The starting design was a 94-residue helical minibinder, modelled with its second, third and fourth helices against a DUF1284 domain-containing protein from Oscillospiraceae. All structures and effects on binding described here were inferred by computation, not measured.

Target sequence: MREIRGHHLFCMALFAGHGYSQEFVENMAAVIRELEEGESFCLVSRQDSVCAACPNLLPDGGCTHGTEDVLARDAAAFQVLGLAPGQEAGWEETRSLLQNVTADGFKQVCGGCRWAREGLCSLALLQKQLR

Starting design: NRLTSKELVERVYEAYAAIVYPDGKNKPISMEDAMRAKRRVAHLPQDDEQYDALAFLVSMGYTHLANNPGMTREEFRAVLEREMAEYEEIVAQQ

In silico complex, binder last:
Amino acid sequence: MREIRGHHLFCMALFAGHGYSQEFVENMAAVIRELEEGESFCLVSRQDSVCAACPNLLPDGGCTHGTEDVLARDAAAFQVLGLAPGQEAGWEETRSLLQNVTADGFKQVCGGCRWAREGLCSLALLQKQLR
Amino acid sequence: NRLTSKELVERVYEAYAAIVYPDGKNKPISMEDAMRAKRRVAHLPQDDEQYDALAFLVSMGYTHLANNPGMTREEFRAVLEREMAEYEEIVAQQ
């Protein structure tokens, strides 16, 4: 069963075939494909299936972008979506929850992300990808 | 003066075209190039709505160029225009 951390629910929905490396991109695509096929996943507040191929993963399971910051983004994602770590979830249900994310909710999860502030993520992109 | 949707498209087009189409060439694009293109237009938004529109266009511009090596400058301009129109449709439904 895949493990997915809170803010990666947003990143997977925003994913358009690009990322930190070819290995990251291939892993992200594989994870998304499995979830689209109906595989359940477990919600976590730690390194997850996406982190496993991420060049920013630290040896202790943290993130080079700021371990506390990404944990805060996970918590914000769970609050915004009405989910909790430890739950099992499905991707279709999660996509339905993401459809209702407001601009304020998007900012809480993605607004502090250094890479998102470089202009590669937006609420409109999220909504386009969920269409 | 607030930029129009057409002017935003043109500015994003120009930012990418300088990278991809120098001297009649058609160069592969990288994610770093997209970030560079974004930084070249980062000062243009005058409000949050224009900032979001710019981010959408920069992201879609990169997506199209990365997935379609060899896209002509005319095709690229056309896809950016189409993406801006879709952006406007999306935000009208929010």

Binder helix 2 met target E118. Helix 3 lay across the target loops bearing H18 and L120 and reached A124, L125 and K128, while helix 4 ran beside the target's C-terminal end, pairing glutamates with K128 and R131. Each variant was made from the best design so far, called the parent.

The first variant carried K25->E, in a binder loop with no steady target contact. The change was predicted to be harmless. The glutamate found no partner either, which probably explains why reversing the charge mattered little.

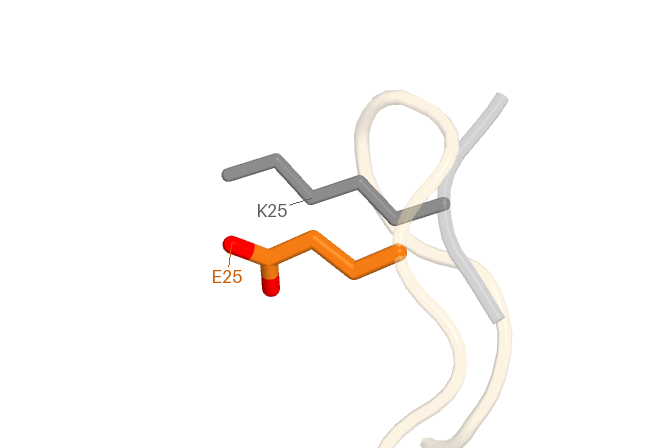
K25->E, with no target residue near enough to draw; close-ups show old side chains in gray, new ones in orange and target residues in blue. Each close-up shows one of several predicted models, with close polar atoms joined by dashes; the text goes by what most predictions agree on, which may be fewer bonds.

K38->N shortened a helix 2 side chain that rested against target E118. It was predicted to be tolerated, without advantage, and the parent stayed. The asparagine kept that contact and hydrogen-bonded to the E118 backbone, a gain perhaps offset by packing lost along helix 4.

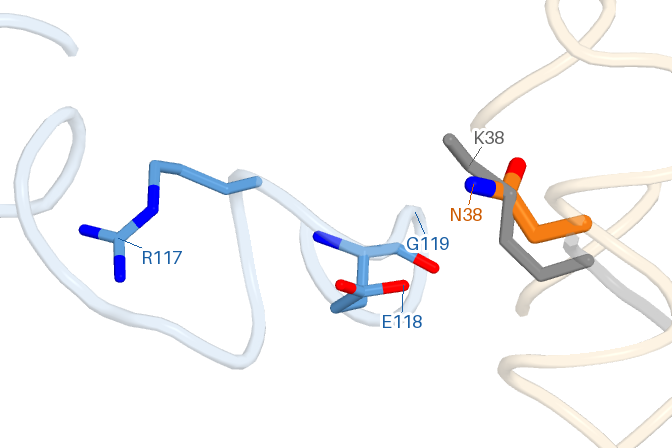
K38->N beside target R117, E118 and G119.

E83->W and E86->Y replaced two helix 4 glutamates, both salt-bridged to target K128 and the latter also to R131. Together they were predicted to destabilize the complex severely. The binder could no longer be placed reliably, plausibly because bulky neutral rings cannot replace charge pairing.

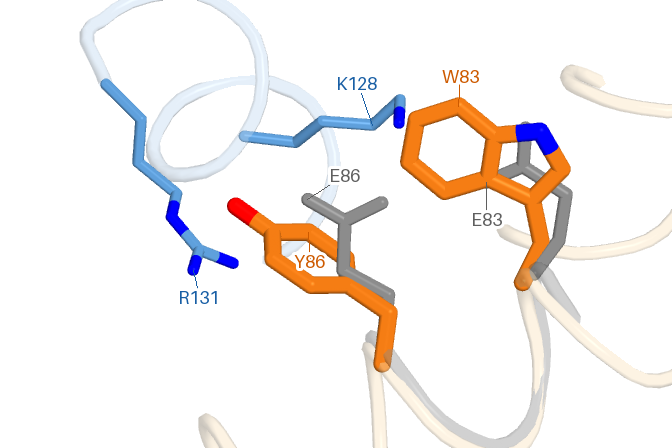
E83->W and E86->Y, laid onto the parent's pose, near target K128 and R131.

I90->N put an amide where a helix 4 isoleucine lay against target Q127, K128 and R131. This was predicted to be very damaging, and no dependable binding arrangement emerged. Those target residues have polar tips but hydrocarbon stems, which probably favored a nonpolar neighbor.

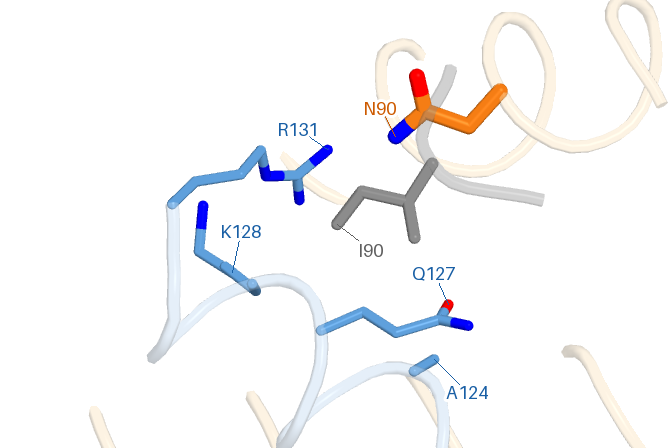
I90->N among target A124, Q127, K128 and R131.

I90->W enlarged the same residue, accompanied by V58->S at a helix 3 position that grazed target G119 and L120. The pair was predicted to diminish binding sharply, and the binder's placement became uncertain. Tryptophan may have been too large, although the serine could have contributed.

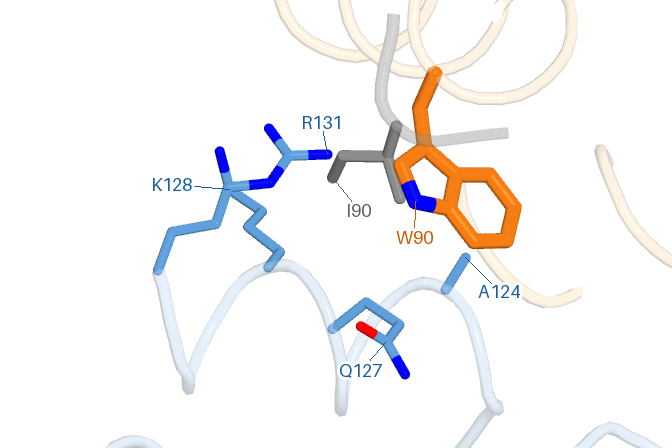
I90->W beside target A124, Q127, K128 and R131.

In helix 3, M60->W replaced a methionine nestled against target L125 and K128. The change was predicted to be very harmful. No trustworthy geometry resulted, suggesting that a rigid double ring could not fit where a flexible chain had.

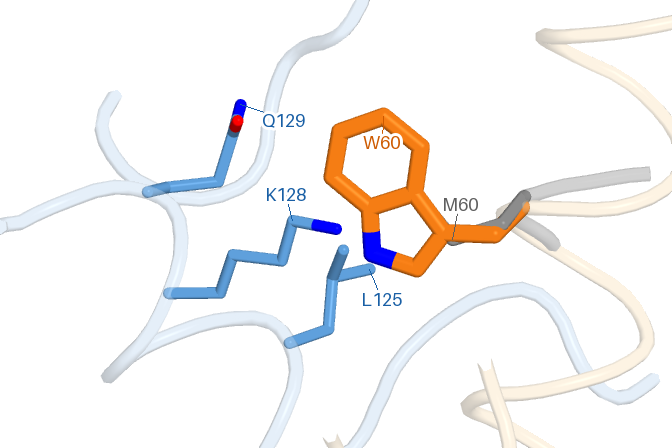
M60->W near target L125, K128 and Q129.

R39->L and Y51->L replaced a helix 2 arginine salt-bridged to target E118 and a helix 3 tyrosine that brushed R117. They were predicted to be harmless overall and were not kept. Neither leucine held a steady contact, but new contacts from binder A66 to target H18 and binder Q93 to target R131 may have compensated.

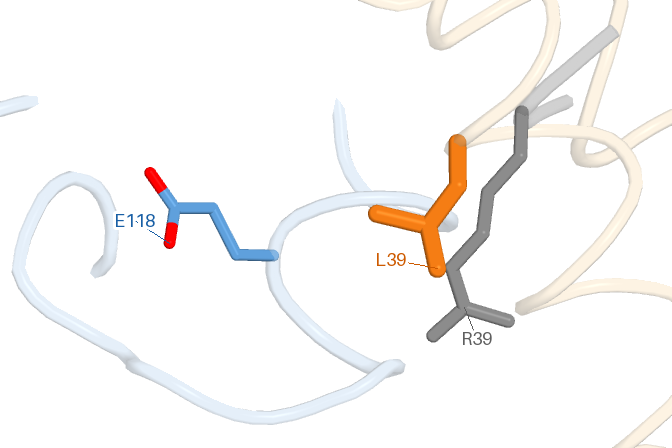
R39->L near target E118.

D52->H, at a helix 3 residue just reaching target S122, was combined with I90->W at the contact with target Q127, K128 and R131. The combination was predicted to destabilize the complex greatly, and its geometry was unresolved. A second poor result with W90 cast suspicion on its bulk, though it was never tested alone.

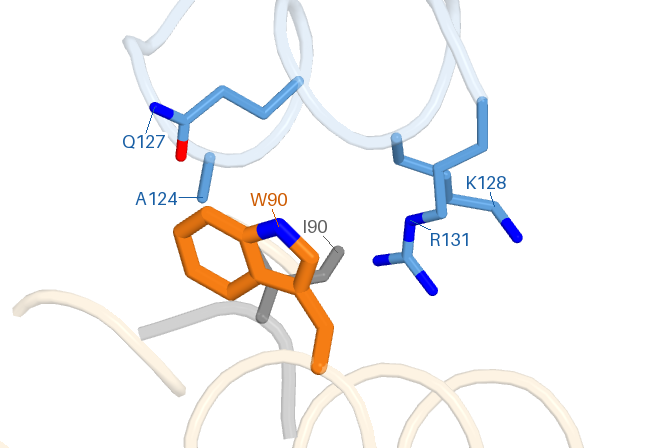
I90->W with target A124, Q127, K128 and R131.

F56->M removed a helix 3 ring that sat against target A124, L125 and K128. It was predicted to diminish binding greatly. The model offered no convincing placement; perhaps slender, flexible methionine filled this nonpolar patch poorly.

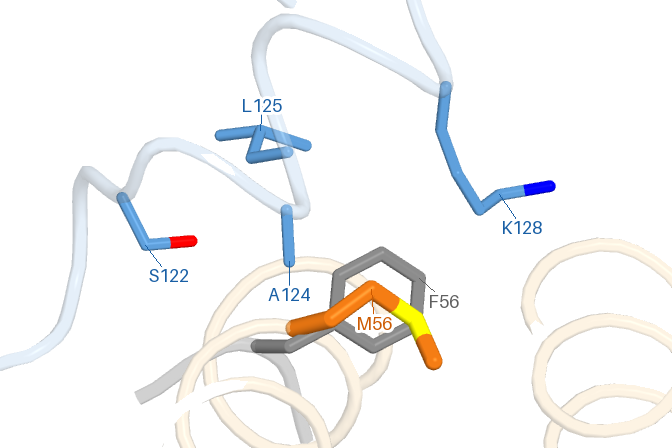
F56->M near target S122, A124, L125 and K128.

M60->Y and Y87->I altered a helix 3 contact with target L125 and K128 and a helix 4 contact with A124. This variant was predicted to be highly damaging, with no clear binding mode. The tyrosine may have crowded position 60, as suspected for tryptophan, but the two changes were not separated.

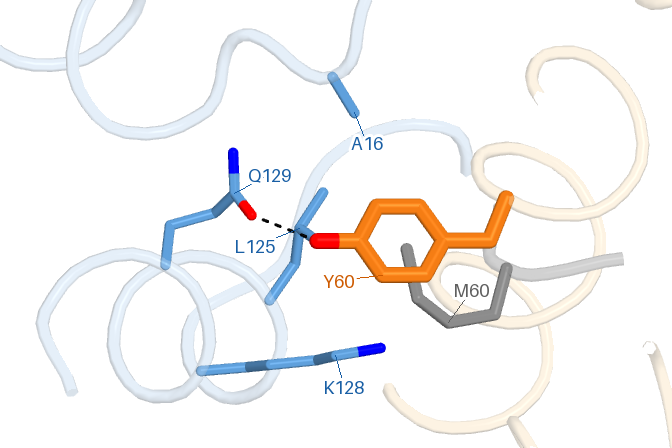
M60->Y near target A16, L125, K128 and Q129.

I90->S introduced a small hydroxyl side chain where isoleucine had met target Q127, K128 and R131. The change was predicted to be harmful, though less so than asparagine. Placement was again doubtful, consistent with a need for nonpolar packing here.

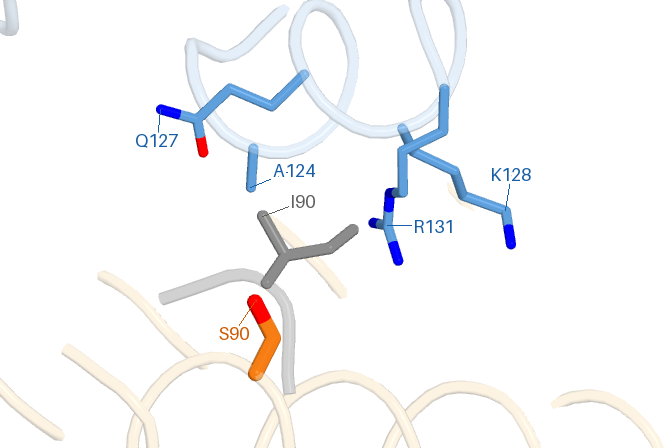
I90->S beside target A124, Q127, K128 and R131.

F56->I exchanged the ring touching target A124, L125 and K128 for a branched chain. It was predicted to be tolerated, and the parent stood. Isoleucine retained A124 and K128, while helix 2 gained contacts, including a salt bridge from binder E32 to target R114. Its stiffer shape may have served better than methionine, and a ring appeared dispensable.

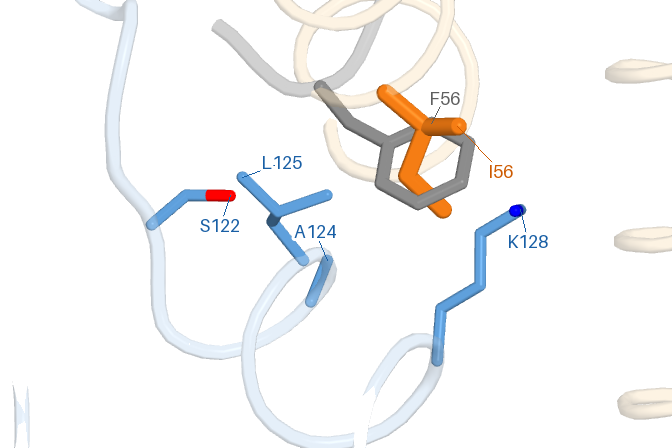
F56->I near target S122, A124, L125 and K128.

K38->N, at the contact with target E118, was next paired with P45->V, in a binder loop lacking steady target contact. The pair was predicted to boost binding greatly, and this variant became the parent. N38 again hydrogen-bonded to the E118 backbone, V45 made no lasting contact, and binder S59 lost its hydrogen bond to target L120. Because N38 alone had been neutral, the valine appeared to matter, by itself or in concert with it. The contacts did not explain the gain; removing proline may have let the helices settle differently.

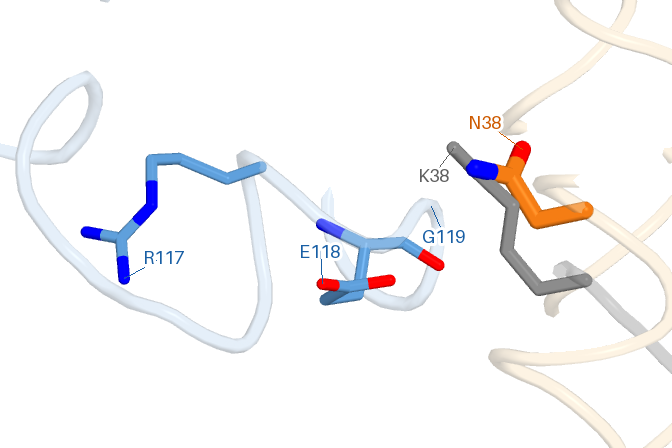
K38->N with target R117, E118 and G119.

M60->L replaced a methionine that, in this parent, leaned only on target K128. The change was predicted to be advantageous and was carried forward. Leucine reached target L125 as well, and its compact, branched shape probably suited the site better than a flexible chain or large ring.

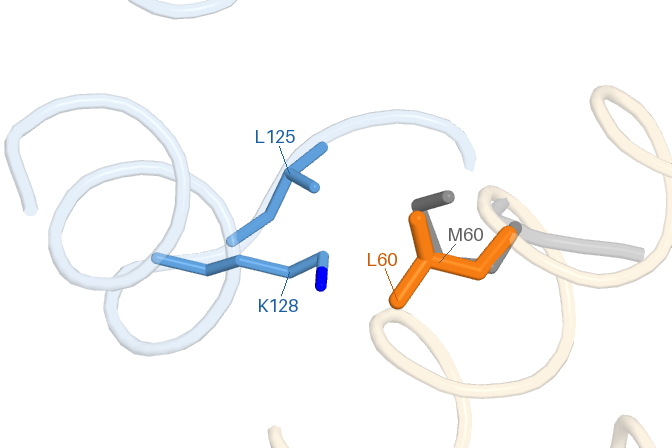
M60->L beside target L125 and K128.

A55->S and T63->R changed two helix 3 residues, the first resting on target G119 and the second skimming A16 and H18. They were predicted to be harmless but unhelpful, so the parent remained. Serine kept the G119 contact, while arginine lay against target A16 and L125 and hydrogen-bonded to the L14 backbone. The cost of ordering so long a side chain may have cancelled the benefit.

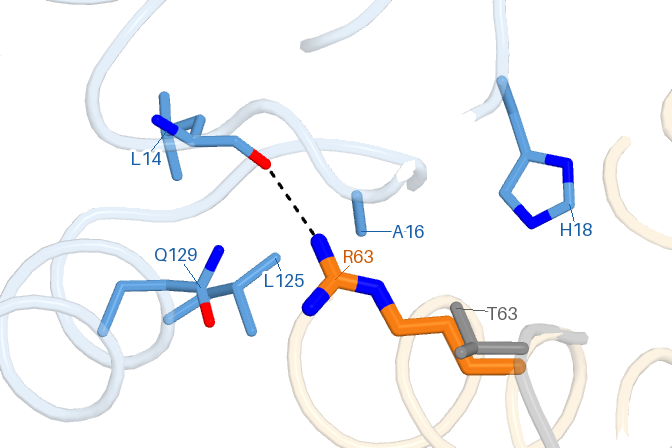
T63->R among target L14, A16, H18, L125 and Q129.

R39->H replaced the arginine paired with target E118, while L60->M restored methionine beside target L125 and K128. Together they were predicted to destabilize the complex markedly. Histidine scarcely reached E118, whereas methionine touched both of leucine's partners. Undoing the favorable leucine probably contributed; the lost salt bridge may have too, although an earlier variant had tolerated its absence.

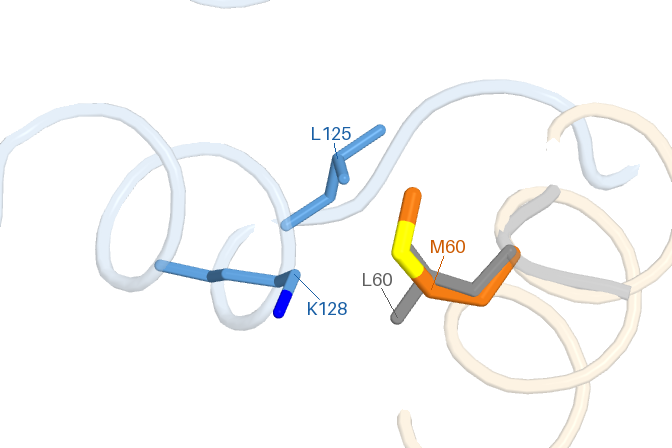
L60->M beside target L125 and K128.

D52->N and S59->L both fell in helix 3. In this parent, D52 hydrogen-bonded to the backbone of target L123 and A124, and S59 touched target L120. The changes were predicted to be very harmful. Leucine spread over target H18, L120 and L125, but asparagine lost the backbone bonds and merely grazed S122. A carboxylate suits the exposed amide groups at the start of a helix, so its loss may have outweighed the added packing, though leucine could also have crowded the interface.

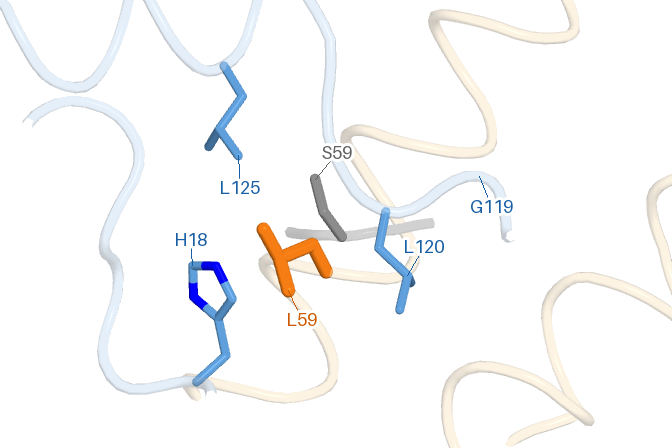
S59->L among target H18, G119, L120 and L125.

Y87->I and E89->A trimmed two helix 4 residues, one lying against target A124 and the other lightly touching R131. The pair was predicted to diminish binding and was not kept. Isoleucine still met A124, but alanine had no steady partner, and binder Q94 lost its hydrogen bond to target Q127. Either change may have loosened this end of the binder.

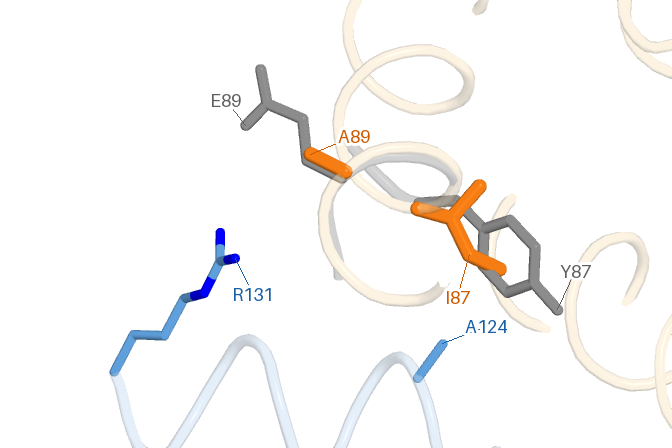
Y87->I and E89->A near target A124 and R131.

The best design overall carried K38->N, P45->V and M60->L. Together these were predicted to stabilize the complex greatly relative to the start, and the interface was modelled with confidence.

Final design: NRLTSKELVERVYEAYAAIVYPDGKNKPISMEDAMRANRRVAHLVQDDEQYDALAFLVSLGYTHLANNPGMTREEFRAVLEREMAEYEEIVAQQ

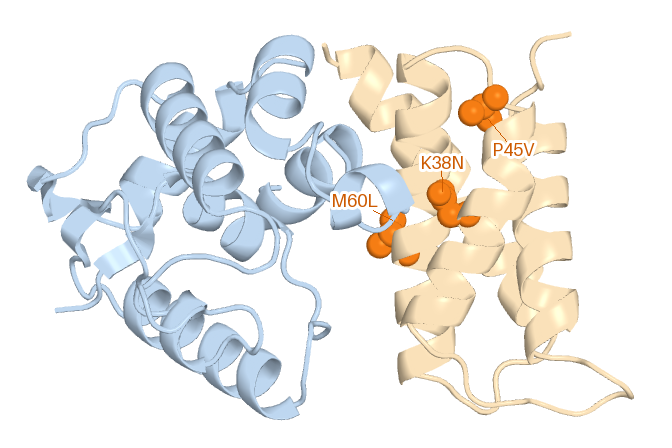
The final complex, with the target in pale blue, the binder in pale orange and side chains differing from the start as orange spheres.

For this target, the predictions favored well-fitted nonpolar side chains against the stretch from A124 to R131: phenylalanine or isoleucine at binder position 56, leucine at 60 and isoleucine at 90. Around them, they favored binder glutamates at 83 and 86 facing the target's basic K128 and R131, and valine at loop position 45 together with asparagine at 38, which bonded to the backbone of target E118. Paired changes gave less certain support for keeping binder D52 against the backbone of target L123 and A124, along with a small residue at 59 and the original R39, Y87 and E89. The predictions argued against polar residues at 90, methionine at 56, aromatic replacement of the glutamate pair, and large rings at 60 and probably at 90.